The target is a bacterial group II intron maturase-specific domain-containing protein.

Target sequence: MSTIPHEKFRNFKASLVQELSGNYSANKIDFVESLNRKLAGWSNFYQFTDYTAMIYWKLDHIVFWRLGHWLARKYRTSIKVLMREWYRRPTSDQAKTWLLFGRSGRGKLCGVALRRLVSSRKKPFRWRNPAVNSYLNRDDQRSTITSRYRDVAMAMSHS

Starting binder: EEEEEEEDEEVMEEIDDFLEDLFDELNGKSEEEVREIFVREIRRLKSELGSRLSKRNFVNLVEFLFFFAEQNYGKEFLEKIMERLTQ

Predicted complex (target, then binder):
Amino acid sequence: MSTIPHEKFRNFKASLVQELSGNYSANKIDFVESLNRKLAGWSNFYQFTDYTAMIYWKLDHIVFWRLGHWLARKYRTSIKVLMREWYRRPTSDQAKTWLLFGRSGRGKLCGVALRRLVSSRKKPFRWRNPAVNSYLNRDDQRSTITSRYRDVAMAMSHS
Amino acid sequence: EEEEEEEDEEVMEEIDDFLEDLFDELNGKSEEEVREIFVREIRRLKSELGSRLSKRNFVNLVEFLFFFAEQNYGKEFLEKIMERLTQ
């Protein structure tokens, strides 16, 4: 029985955070694919390690926040606006994540979902033709409470 | 034109630590305990980091925390947190 060493966790977290701390001109599809390769490699290396759930859960949320911040700065908008467009289920049986659509650096129209370590799936979601993706035929599940979130956050920023 | 100042990477690292500590503390707690932790930690975030974050990034971070709370604990839970924070 084995656990992930704290040093390995800290080093991996630092590597992800460093990548997410700049390079805002990078193509968003390529950027998330690069993150996914790191996440997949790390989860695959530790796939037989015990007691990984809490570490994976923490990393997933830190990466989720940092990618949201990266996107918000890149597009000069709020995370709320971006989540309305890109916080979606990749498939009906998967949890919501950043699901981005656009052209890759090679010009190919595709979609990419930010990988979650806790899911243990070996093949990341990839989309080649967004016209057939149900994401484009959206059932709007946005809550009116989301606008209230911003109002409360704005009020807190002023006091 | 860009008048928004970028946060120091040190401040961003403090946010990462804040989130990690928050998520650690939430583990194994009852819904009532989680509510108290969220209210306390969001107030602490304002007091400790609020002046060191741009307004945009502070709002983004709090919106993220509200979204996280709704996704993991539901709409009624979040409404109670927001009610507490506006008093």

Every structure and outcome here is a computed prediction, with no measured affinity behind it.

Compared with the starting design, our first parent, does M82->I improve binding?

Prediction: No, binding is about on a par. In the binder's fourth helix, methionine rests against target R148, Y149 and V152. Isoleucine keeps the latter two, while binder F67 picks up target F64. A shorter hydrophobic side chain seems adequate, and the parent stays.

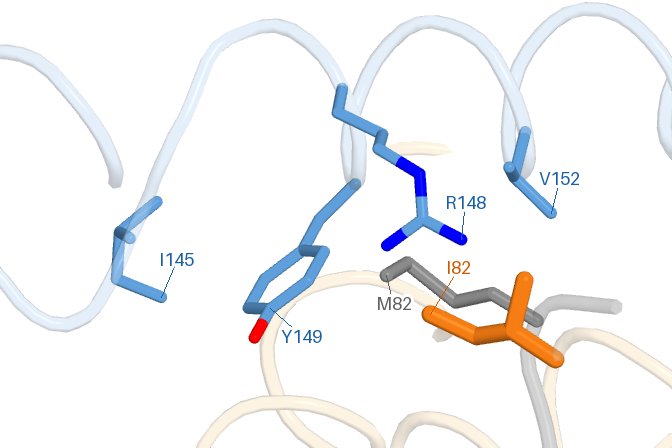
M82->I near target R148, Y149 and V152, with the old side chain gray, the new one orange and target residues blue. These views use one predicted model apiece and draw its polar contacts as dashes; the discussion ignores those that don't recur across predictions.

How does K55->E + V62->P fare against the parent?

Prediction: It probably underperforms. In the parent's third helix, K55 touches target M154 and hydrogen-bonds to H158, while V62 meets target A153. The mutant cannot be placed reliably. Proline may disrupt the helix, but the charge reversal could also contribute.

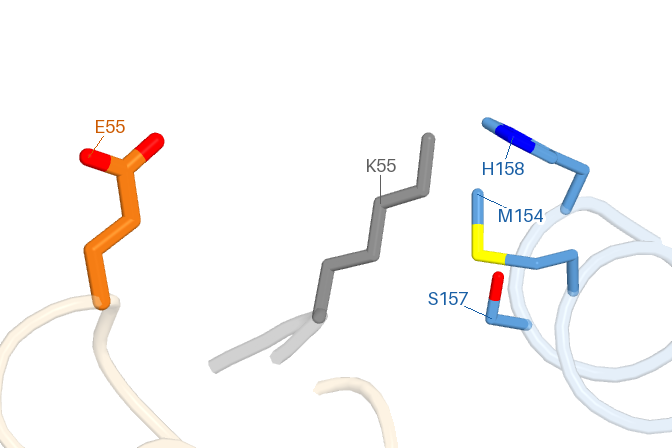
K55->E, overlaid on the parent's pose, near target M154, S157 and H158.

What verdict would you give N27->Y?

Prediction: Favourable; binding goes up. From the loop after the binder's first helix, asparagine reaches only target M54. Tyrosine spans A53, M54 and W57, plausibly because its broad ring covers more of this nonpolar patch. This mutant becomes the parent.

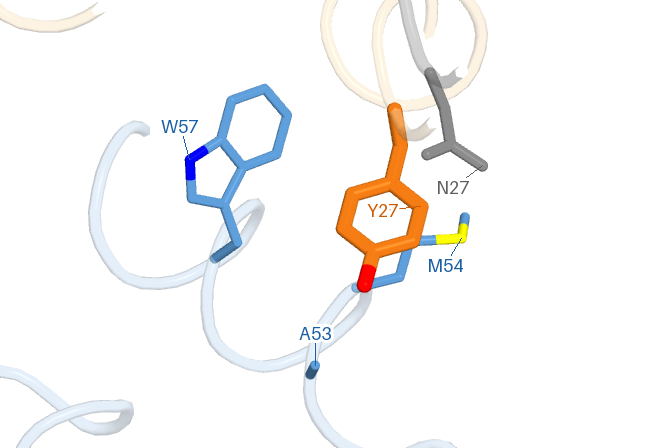
N27->Y beside target A53, M54 and W57.

Does Y27->Q + F58->P bind better than the new parent?

Prediction: No, binding declines sharply. The substitutions remove the ring covering target A53, M54 and W57, and a third-helix ring lying against target M156 and S157. No dependable binding arrangement emerges. Lost aromatic surface and a proline-distorted helix are both plausible causes, so the parent stays.

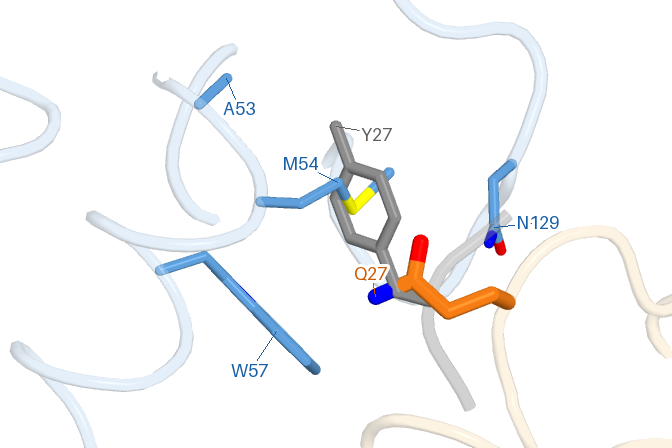
Y27->Q with target A53, M54, W57 and N129.

How does E83->D compare with the parent?

Prediction: It probably matches it. This fourth-helix glutamate has no lasting partner on the target. Aspartate forms a salt bridge with target R148, and binder L26 gains contact with target W57. The added contacts bring no clear benefit, and the substitution is dropped.

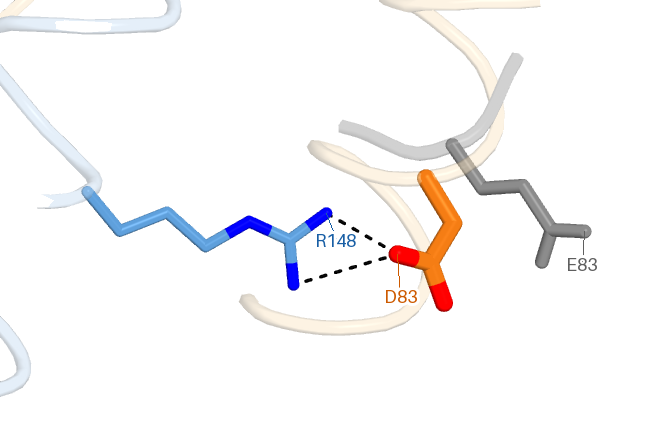
E83->D near target R148.

What is your verdict on F67->Y?

Prediction: Neutral; binding is roughly flat. In the binder's third helix, phenylalanine nestles against target F64, M83 and Y87. Tyrosine keeps M83 and Y87 and trades F64 for Y149. Either ring appears acceptable, and the parent is kept.

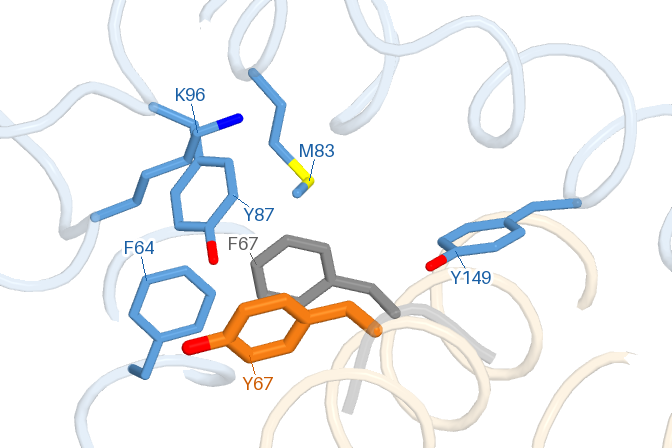
F67->Y among target F64, M83, Y87 and Y149.

Does N60->D improve on the parent?

Prediction: No, binding is much the same. This third-helix asparagine touches target I79. Aspartate keeps that contact and adds a hydrogen bond to the I79 backbone, while binder D24 loses touch with target M54. The similarly sized side chain seems tolerated, but is not carried forward.

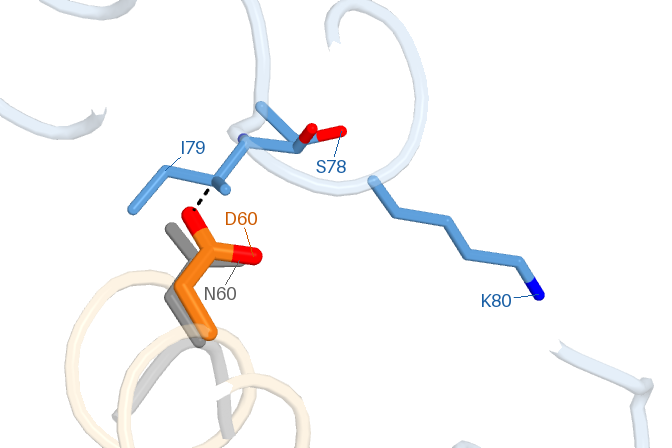
N60->D beside target S78, I79 and K80.

How does D24->S + N57->T affect the binder?

Prediction: It probably outperforms the parent by a wide margin. In the first helix, D24 contacts target M54 and forms a salt bridge with K58; serine only grazes them. In the third, N57 has no consistent partner, and threonine merely brushes target W65 and H69.

The gains appear elsewhere: binder D16 meets target I62, binder F23 makes a backbone hydrogen bond to target W57, and binder E70 bonds to the backbone of target T146. Perhaps the helices settle more snugly, but neither substitution can be credited alone. Both enter the new parent.

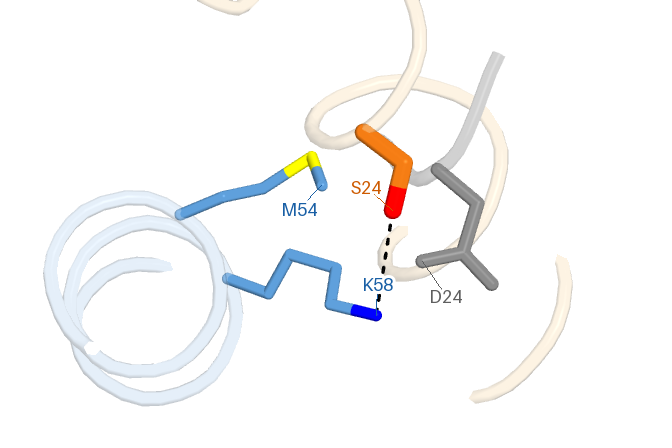
D24->S near target M54 and K58.

What verdict does M82->A deserve?

Prediction: Unfavourable; binding goes down. Methionine lies against target R148 and V152, whereas alanine holds neither. Binder V59 also loses target R150, and binder E70 loses close contact with target I145 and T146, although binder E6 gains a salt bridge to target R73. Since isoleucine was tolerated earlier, this position seems to need hydrophobic bulk. The parent keeps M82.

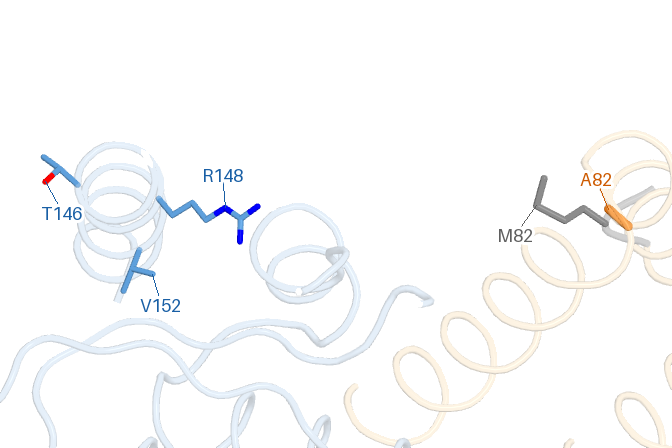
M82->A near target T146, R148 and V152.

Is binding improved by E9->R + F64->E?

Prediction: No, it falls steeply, and the mutant finds no convincing pose. The parent's first-helix E9 hydrogen-bonds to target S21 and pairs with R66. Its third-helix F64 sits among target F64, W65, I79 and M83. Arginine would face a like charge and glutamate would enter a greasy pocket, so either could be responsible.

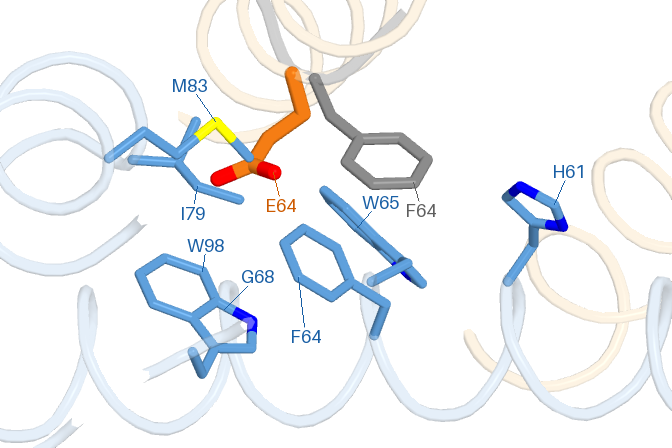
F64->E, overlaid on the parent's pose, among target F64, W65, I79 and M83.

Where does E20->Q + N60->W stand against the parent?

Prediction: It probably underperforms badly. First-helix E20 touches target F9 and forms salt bridges with K13 and K58, which neutral glutamine cannot make. Binder N60 now fits against target W65 and I79, bonding to the latter's backbone, and tryptophan may be too large there. The mutant's placement is too uncertain to separate these explanations.

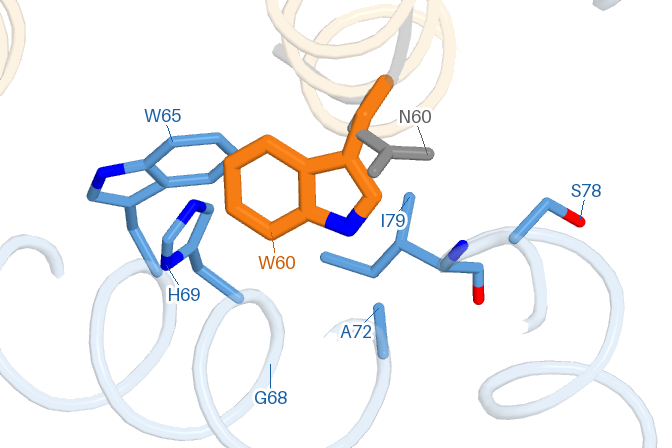
N60->W, overlaid on the parent's pose, near target W65, H69 and I79.

How would you judge Q71->R?

Prediction: Strongly unfavourable; binding drops. This third-helix glutamine leans on target Y87 and hydrogen-bonds to K96 and the T144 backbone. Arginine keeps Y87 but loses both bonds and brings positive charge close to K96, making repulsion a likely contributor. Binder D16 also loses target I62, and binder N60 loses target W65 and its bond to I79. The parent stays.

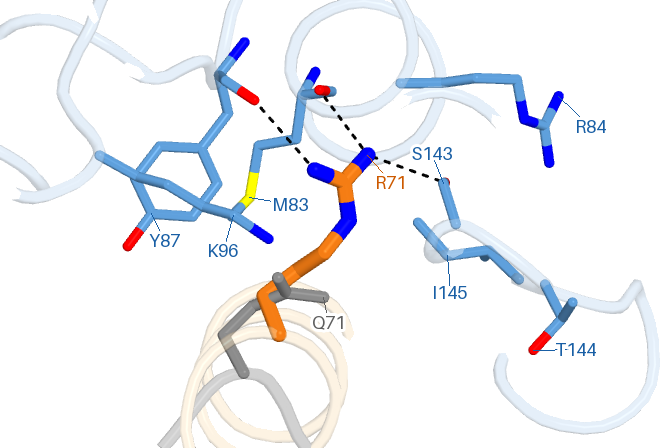
Q71->R near target Y87, K96 and T144.

Does F23->S + K46->W bind better than the parent?

Prediction: No, binding declines greatly. First-helix F23 sets its ring against target W57 and H61. Serine keeps the backbone bond to W57, touches K58 and hydrogen-bonds to H61, but offers no ring. Second-helix K46 contacts target M156 and hydrogen-bonds to S159, whereas tryptophan finds no stable partner.

Binder K55 and F58 also lose contacts with the target's C-terminal end, despite new ones from binder E6 and F67 elsewhere. Either substitution could account for the decline.

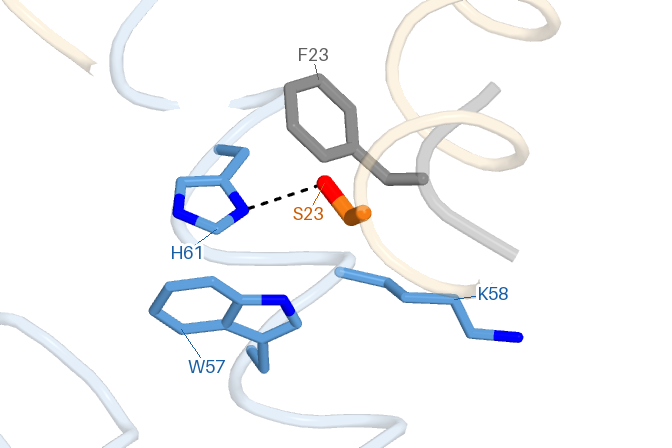
F23->S beside target W57, K58 and H61.

How does F23->A alone compare with the parent?

Prediction: It probably falls far short. Alanine keeps the backbone bond and still touches target W57 and H61, plus K58, but a methyl group covers much less surface than a ring. Binder F67 and E70 lose contacts with target I145 and T146 respectively, while binder E6 and Q71 each gain one elsewhere. Losing this ring appears costly in itself, which fits the serine mutant without clearing K46->W. The parent keeps F23.

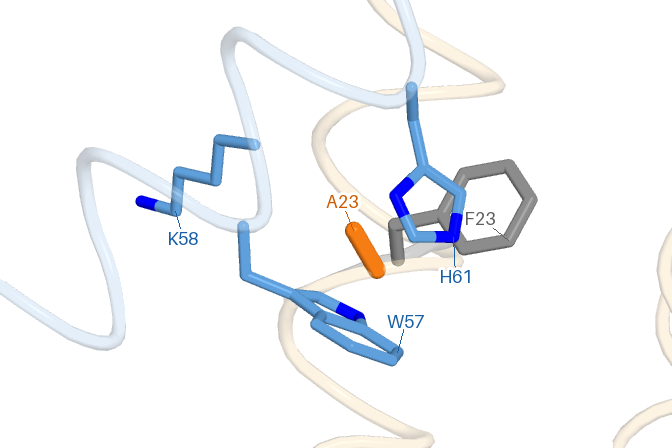
F23->A beside target W57, K58 and H61.

What verdict would you give E5->Y?

Prediction: Favourable; binding rises. In the binder's N-terminal loop, glutamate makes no persistent contact with the target. Tyrosine lies against target R73, and an aromatic face can associate well with arginine's flat, charged group, which may explain the gain. The substitution is kept.

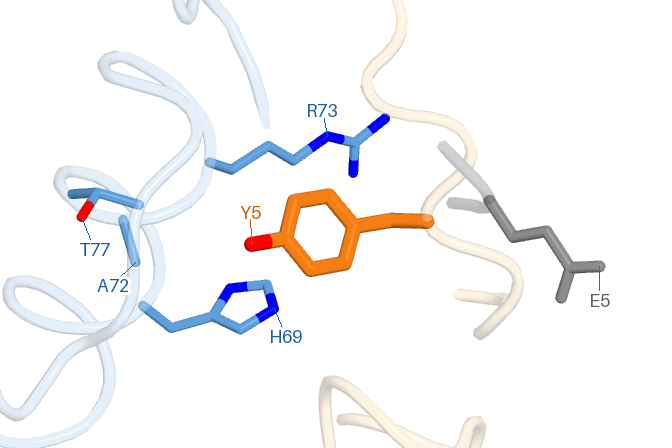
E5->Y near target H69, A72, R73 and T77.

The best design overall carries E5->Y + D24->S + N27->Y + N57->T. It has a confidently modelled interface and is predicted to bind far better than the start.

Final binder: EEEEYEEDEEVMEEIDDFLEDLFSELYGKSEEEVREIFVREIRRLKSELGSRLSKRTFVNLVEFLFFFAEQNYGKEFLEKIMERLTQ

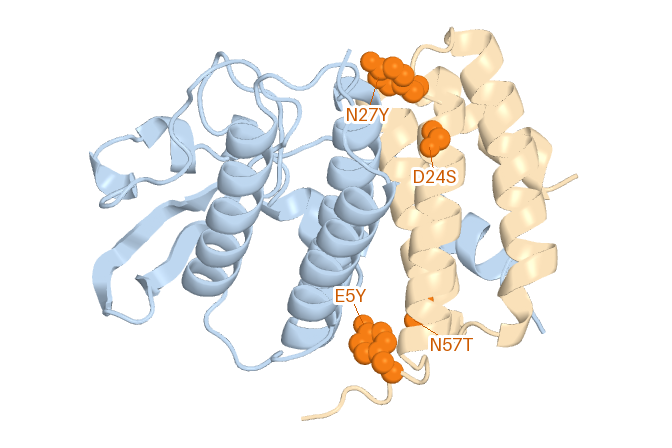
The whole final complex, with the target pale blue, the binder pale orange and side chains that differ from the start as orange spheres.

So what does this target want? The predictions favour a nonpolar core supplied mainly by the binder's first and third helices, with aromatic rings at the edges. Single substitutions support phenylalanine at binder 23 against target W57 and H61, tyrosine at 27 over target A53, M54 and W57, and tyrosine at 5 against target R73. Binder 82 suits methionine or isoleucine beside target V152, binder 67 accepts phenylalanine or tyrosine, and binder 71 prefers glutamine to arginine near target K96.

Other preferences rest largely on paired substitutions. Serine at binder 24 and threonine at 57 are favoured together. It looks prudent to keep binder F58 and F64 on their hydrophobic patches, E9 facing target R66, E20 between target K13 and K58, K46 near the target's C-terminus, and a compact polar residue at 60.

The predictions argue against shrinking binder 23 or 82 to alanine and against placing positive charge beside target K96. Less conclusively, they disfavour proline in the third helix and charge in the pocket that holds binder F64. An extra salt bridge or hydrogen bond alone is no assurance of better predicted binding.